Designing a minibinder against a putative cell wall hydrolase

This site on a putative cell wall hydrolase from a viral metagenome poses a problem of mixed chemistry. Aromatic and aliphatic side chains lie beside lysines and exposed backbone groups, so a binder must cover nonpolar surface without stranding polar atoms away from water.

Target sequence: MLQPGTILADELDDISVAKTIAGEAIGEGYVGMYAVACVIQNRMIKSSMSKRPILRPVEVTRVGFYGKDNKVALRGYLKAKKALLKLVYTLNRLELKDITGGATHFENVEAYGRPRWSKNMIITCKIGRHTFFKIRERS

Starting binder, 87 residues: ELFVEKIGNIIIFIANFDGELQVLIRDSKTGEIFTFEQDNVDGDDFTVDIETKKDGDKTIITVTVTYTVNGEDKTVTVTVTDDDDDQ

Here is the predicted structure of the unmutated complex.
């Protein structure tokens, strides 16, 4: 018998990730949401070299993502729920084929200007209104 | 409906969700990107055909996406060249 509390917590975490993705990129369509999911995946993969590997997407979205639990994120999630949950399922398995060129960060630079944290990062692509960034490699 | 595949250095992304068709083709070596969007596509599916052809040290990749708008068949065709190097 499955433990109800454990199943509910996993489902809530998947929904939280889906809402975060929607809040970040619903206006960019599925390619934009897929790109955000790739960033989450890239952060998880990069963390595997650290003392505290990130094992679940929700750990990424709690700290580094600001698609808040506002009405935009909720409306976006409800609008695209089936597609977003399928996307999160693939993300949970680290099976996304990355379209961002290894990006670990993104921002709507056109709306909010180039962030201070991106000062020393490499722009990898622009998808929709988002500019994607990765950490500069040693020369 | 989602199609994502990598052929050599070329990644091909095609999605149709809720009648919004989006195509993205990225050369992972050069960073170059092709994008195409079509709204009001009938249904949530598409057909993709990928043809590859060797041309010396290069691979020419032709991606043809077929979809319908208001009952009429439409296509978008993209040709990209994958330049193999010493990898």

All structures and outcomes here are predictions from a model, and none has been checked by experiment.

The binder approaches with its β-strands. L2, V4, I11, F13, F17 and L24 lie against a surface that includes target Y30, V31, Y34 and I99. E5 forms a salt bridge with target K97, while Q22 and R26 hydrogen-bond to the target's backbone. Residues belong to the binder unless marked as the target's. Each round makes two substitutions in the best design so far and is judged against it.

Round 1. E5S with Q22F is expected to reduce affinity greatly. Beforehand, E5 on strand 1 pairs with target K97, and Q22 on strand 3 hydrogen-bonds to the backbone of target E28, Y30 and V31. Serine has no charge, and a phenyl ring cannot replace an amide's hydrogen bonds. The variant has no reliable predicted placement, so its contacts are unknown and either loss could be responsible. The starting design stays.

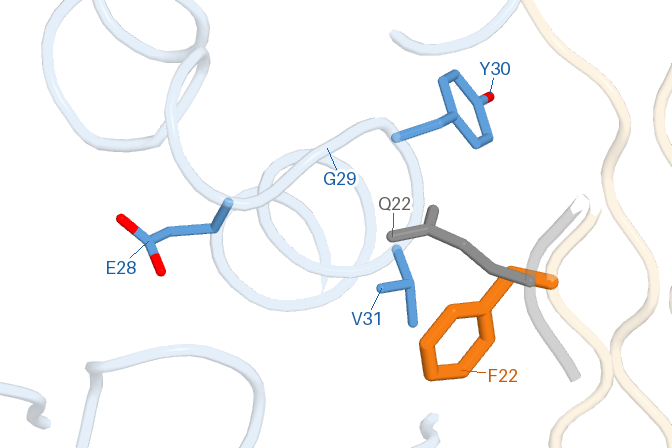
Q22F near target E28, G29, Y30 and V31, with the old side chain gray, the new one orange and target residues blue. Each close-up shows one of several predicted models, with close polar atoms joined by dashes; the discussion ignores those that don't recur across predictions.

Round 2. F13Y and Q22G are expected to bring a steep fall in affinity, and both are dropped. F13, on strand 2, nestles among target Y30, V31, Y34 and I99. Tyrosine would add a hydroxyl to this largely nonpolar setting, while glycine removes the Q22 side chain altogether. Either could explain why the model cannot settle on a complex.

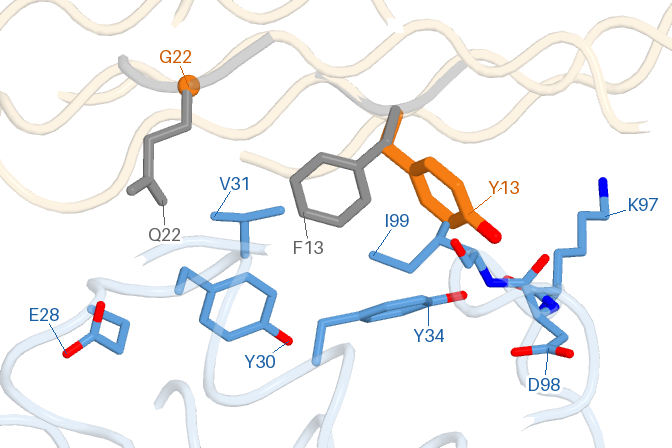
F13Y and Q22G, overlaid on the earlier pose, near target E28, Y30, V31, Y34 and I99.

Round 3. With E5L and I11E, affinity is expected to drop sharply, so the starting design stands. Leucine cannot keep the E5 salt bridge, and glutamate puts a charge on strand 2 where I11 rests against target K97 and I99. The binding geometry becomes uncertain, leaving no sign that the relocated carboxylate makes up for the original.

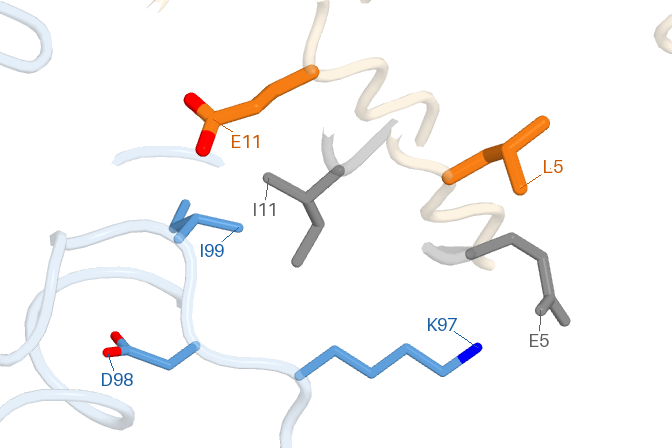
I11E and E5L beside target K97, D98 and I99.

Round 4. E1M with N16A is expected to enhance affinity, and this variant becomes the best design so far. Neither position, on strands 1 and 2 respectively, touches the target consistently before or after. Elsewhere, F17 gains contact with target A80, while I11 loses contact with target K97 and I99. The binder may sit a little differently, but the contacts do not clearly explain the gain.

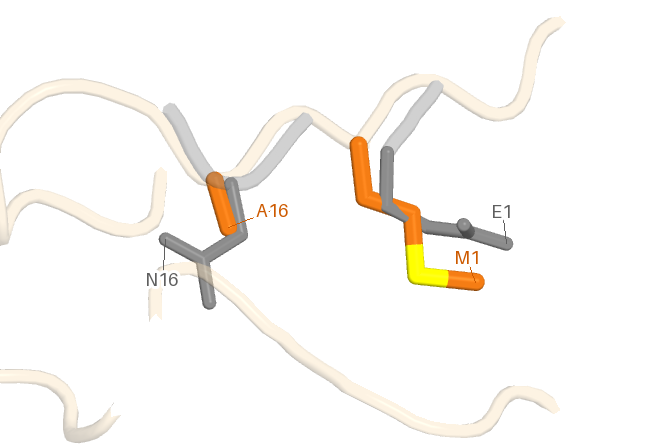
E1M and N16A, with no target residue close enough to be drawn.

Round 5. A15M and L24F are expected to reduce affinity markedly and are left behind. A15 on strand 2 lies against target Y30, and L24 on strand 3 against target V31, I99 and I127. Both replacements are hydrophobic but bulkier, and no dependable arrangement of the two proteins emerges. Crowding at one or both positions is a plausible cause.

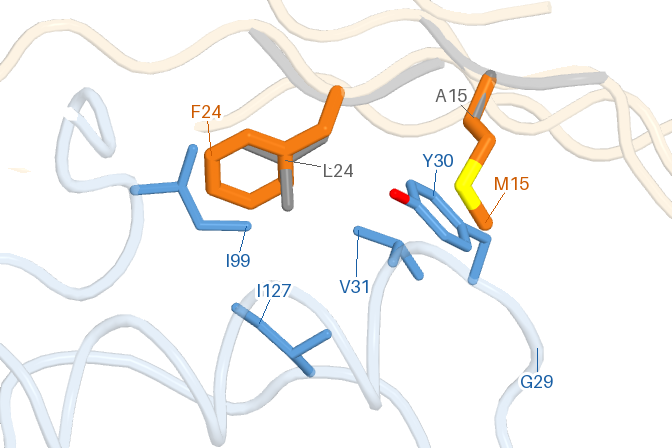
L24F and A15M, overlaid on the earlier pose, near target Y30, V31, I99 and I127.

Round 6. For R26L with T35I, the expected result is a large reduction in affinity, and the round 4 design remains. R26 reaches from strand 3 to hydrogen-bond with the backbone of target T124, which a leucine side chain cannot do. T35, on strand 4, has no regular partner on the target. The model cannot place the variant with confidence; losing arginine is the more obvious suspect, though T35I could affect the binder's own sheet.

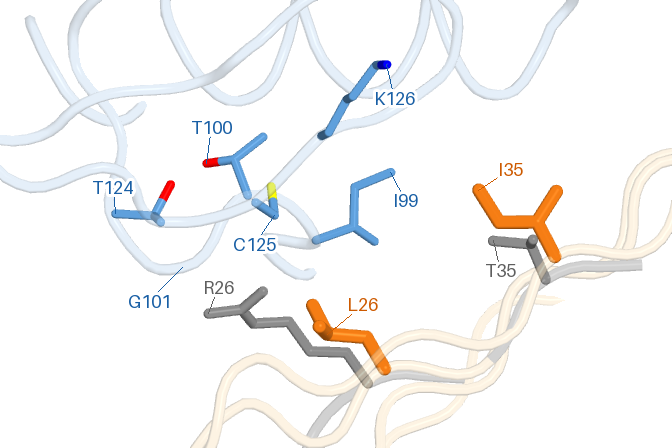
R26L and T35I near target I99, G101, T124 and C125.

Round 7. A15G together with D85S is expected to enhance affinity, and both are carried forward in the new best design so far. Without its methyl group, position 15 only grazes target Y30. Meanwhile F17 gains contacts with target I26 and K79, and I11 returns to target K97. Removing the methyl may let strand 2 settle more favorably. D85S could also contribute, although this loop position has no lasting target contact in either form.

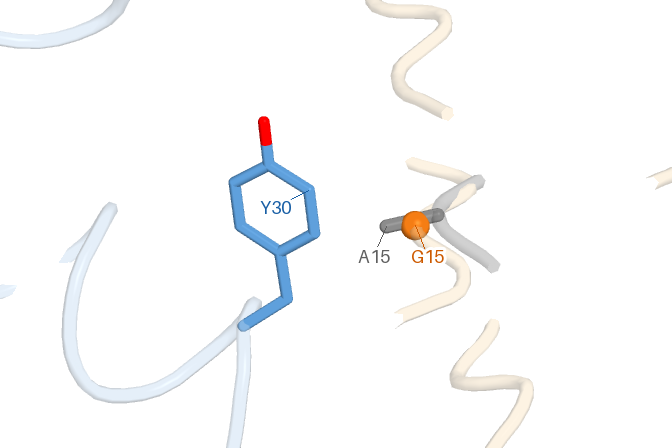
A15G beside target Y30.

Round 8. F13T and E20G are expected to reduce affinity severely, so neither is kept. Of the four target residues around F13, threonine reaches only V31. E20 on strand 3 merely brushes target G29, and glycine makes no consistent contact. Elsewhere, I11 leaves target K97 and I33 leaves target C125, while R26 trades the backbone of target T124 for that of target I99 and touches target C125. K6 gains a hydrogen bond to the backbone of target D98. These new contacts apparently cannot offset the losses, of which the aromatic packing seems the most serious.

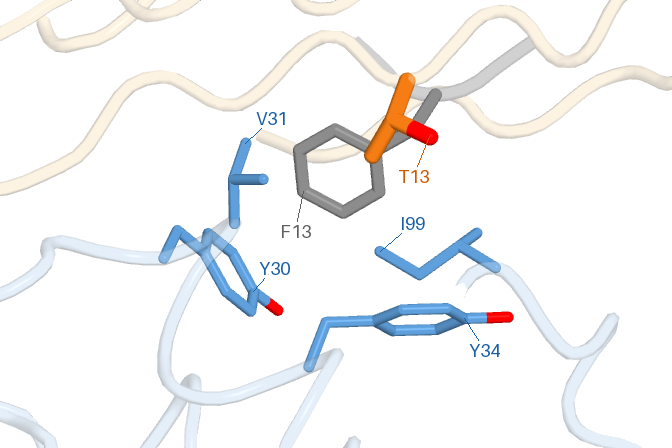
F13T among target Y30, V31, Y34 and I99.

Round 9. Combining A16H with R26L is expected to cost a great deal of affinity, and the round 7 design holds. Histidine enlarges a residue that only skims target Y30, and leucine again removes the side chain that bonds to the backbone of target T124. No credible complex is predicted. Seeing this with two different companion substitutions strengthens the case against R26L.

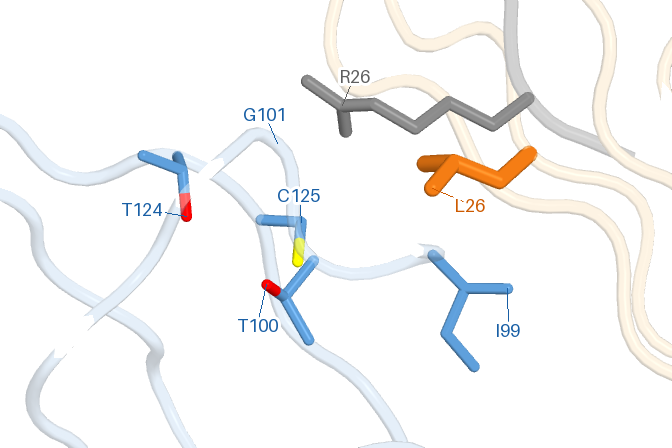
R26L near target I99, G101, T124 and C125.

Round 10. I11K with D18E is expected to lower affinity drastically and is set aside. I11 lies against target K97, so a lysine here could bring like charges together. D18, in a loop, now forms a salt bridge with target K79; glutamate keeps the charge but extends it by one methylene. With the binder's position unresolved, repulsion and a mismatched reach both remain possible.

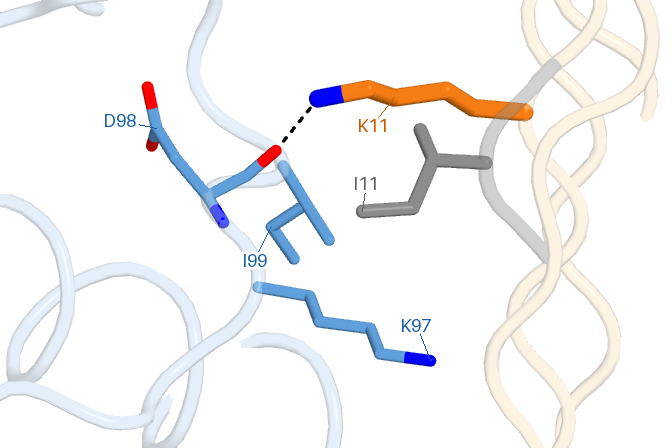
I11K beside target K97, D98 and I99.

Round 11. Under L2N and R26Y, a major reduction in affinity is expected, and both are discarded. L2 on strand 1 covers target Y30 and Y34, aromatic neighbors that probably suit leucine better than polar asparagine. Tyrosine can donate a hydrogen bond, but its rigid ring may not reach the backbone of target T124 as flexible arginine does. The model offers no trustworthy complex in which to check either idea.

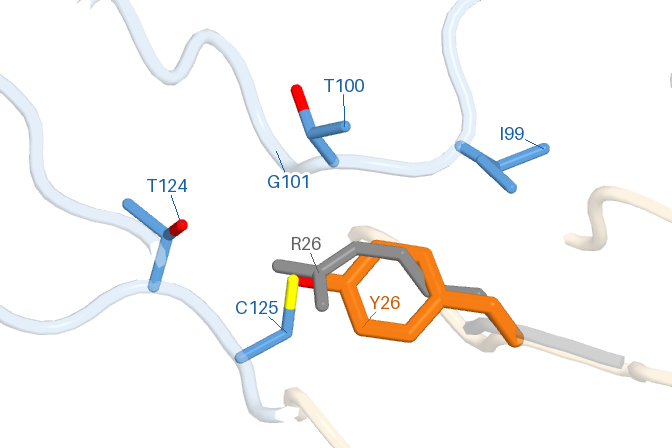
R26Y, overlaid on the earlier pose, near target I99, G101, T124 and C125.

Round 12. Q22G and L24R are expected to reduce affinity substantially, leaving the best design so far unchanged. Glycine gives up the Q22 amide and its packing against target G29 and V31. Arginine brings a charge to where L24 meets target V31 and I127, nonpolar residues that offer little compensation for lost water. How this variant would dock is unclear.

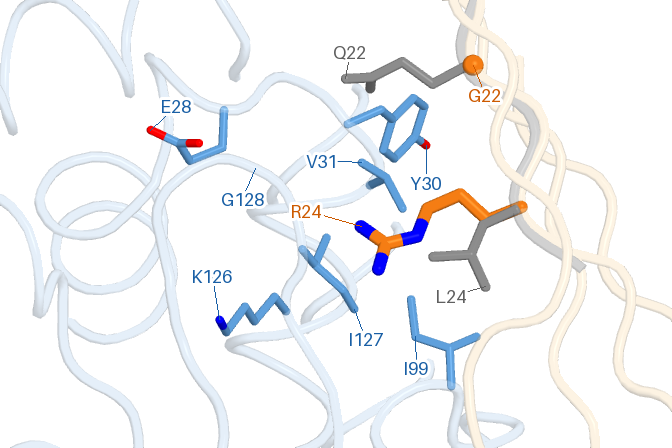
L24R and Q22G, overlaid on the earlier pose, near target E28, Y30, V31 and I127.

Round 13. F13M with Q22I is expected to diminish affinity heavily and goes no further. Methionine is hydrophobic but lacks the flat face that F13 presents among target Y30, V31, Y34 and I99. Isoleucine might pack near target V31, yet its side chain cannot hydrogen-bond to the backbone there. The predicted complex is unreliable, suggesting that hydrophobicity alone is insufficient at one or both positions.

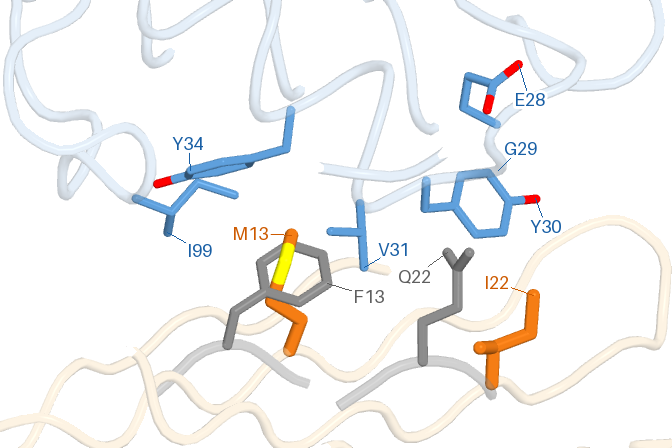
F13M and Q22I near target E28, Y30, V31, Y34 and I99.

Round 14. When F13Y is paired with Q22K, affinity is expected to fall a long way, and the pair is not retained. Lysine can donate hydrogen bonds but, unlike glutamine, cannot accept them, so it may be a poor match for the backbone of target E28, Y30 and V31. The added hydroxyl at position 13 again confounds the comparison, and no well-defined binding mode appears.

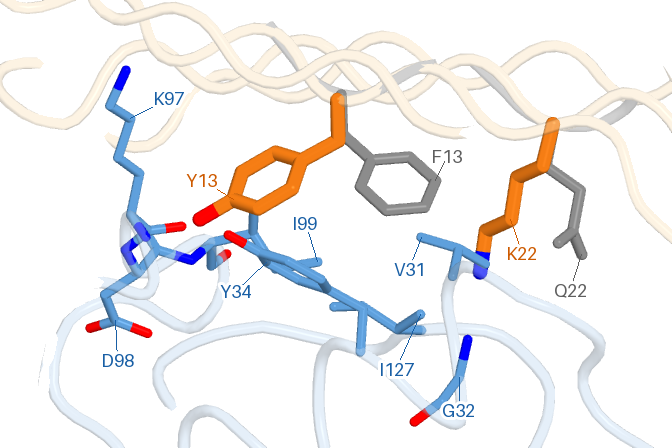
F13Y and Q22K, overlaid on the earlier pose, near target V31, Y34, K97 and I99.

Round 15. G15I and Q22I are expected to reduce affinity strongly, so the round 7 design stays. The binder adopts a different pose. I15 lies against target A83 and K86, where glycine had grazed target Y30, and I22 touches target Y30 without glutamine's hydrogen bonds. Added bulk at 15, the missing amide at 22, or both may make the original placement unfavorable.

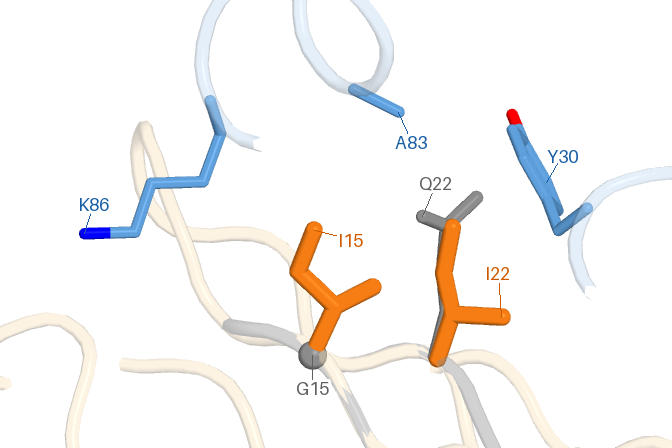
Q22I and G15I near target Y30, A83 and K86, with the old binder overlaid on the new pose.

Round 16. F17H with Q22I is expected to cut affinity deeply and is not taken up. F17, on strand 2, fits among target I26, Y30, M33, K79 and A80, where a smaller, more polar histidine would probably pack less well. The model finds no convincing fit, but Q22I has fared similarly with other partners, so histidine's share is unknown.

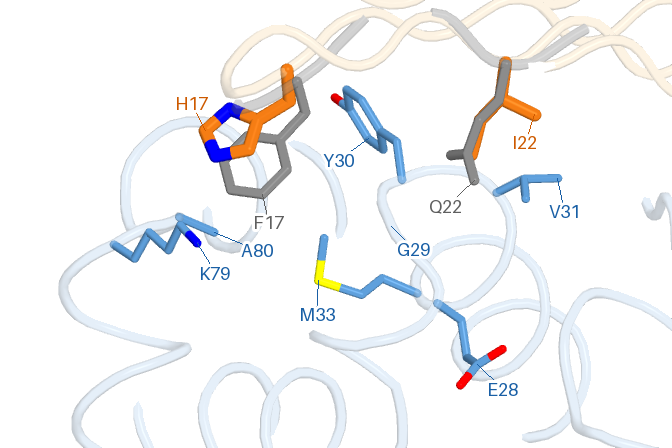
F17H and Q22I, overlaid on the earlier pose, near target E28, Y30, V31, M33, K79 and A80.

Round 17. A16K and F17Y are expected to reduce affinity, and neither is adopted. Like alanine, K16 only skims target Y30. Y17 keeps target Y30 and A80, adds target A83 and hydrogen-bonds to the backbone of target K79, but loses target I26 and M33. The new bond may not repay the lost nonpolar packing, although lysine could also contribute.

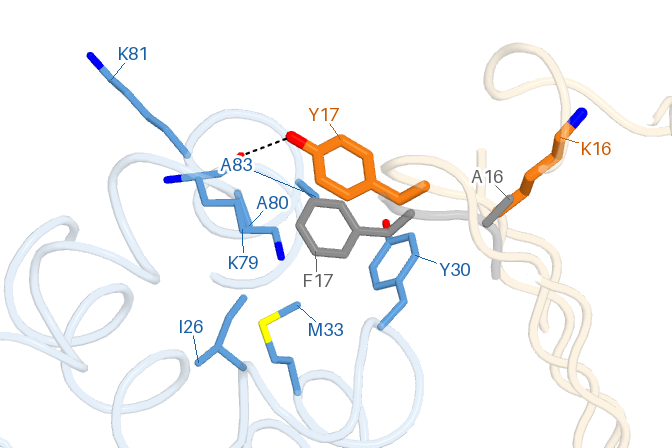
F17Y and A16K near target I26, Y30, M33, K79, A80 and A83.

The best design overall is that of round 7, carrying E1M, A15G, N16A and D85S. Its interface is confidently modelled, and its affinity is expected to be much higher than that of the starting binder.

Final sequence: MLFVEKIGNIIIFIGAFDGELQVLIRDSKTGEIFTFEQDNVDGDDFTVDIETKKDGDKTIITVTVTYTVNGEDKTVTVTVTDDDSDQ

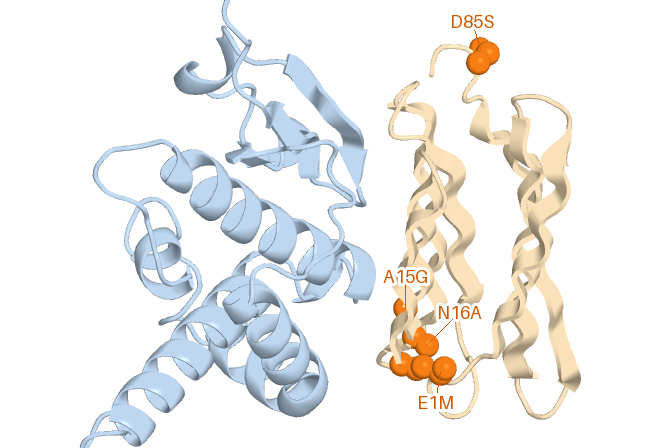
The whole final complex, with the target pale blue, the binder pale orange and side chains that differ from the start as orange spheres.

Because substitutions always come in pairs, each position's preference is an inference. The predictions favor a nonpolar core: phenylalanine at 13 among target Y30, V31, Y34 and I99, and phenylalanine at 17 reaching target I26 and M33. Aliphatic side chains surround it, with L2 and V4 on target Y34, I11 on target K97, L24 on target V31 and I127, and I33 on target C125. Small residues are favored at 15 and 16, beside target Y30.

The polar preferences look equally specific. Glutamine at 22 bonds to the backbone of target E28, Y30 and V31, and every variant lacking it is predicted to bind much more weakly. Arginine at 26 serves the backbone of target T124, the V4 backbone bonds to target K97, and acidic E5 and D18 meet target K97 and K79. The predictions favor preserving these pairings while avoiding charge at 11 and 24, bulk at 15, and smaller or more polar replacements for either of the core phenylalanines.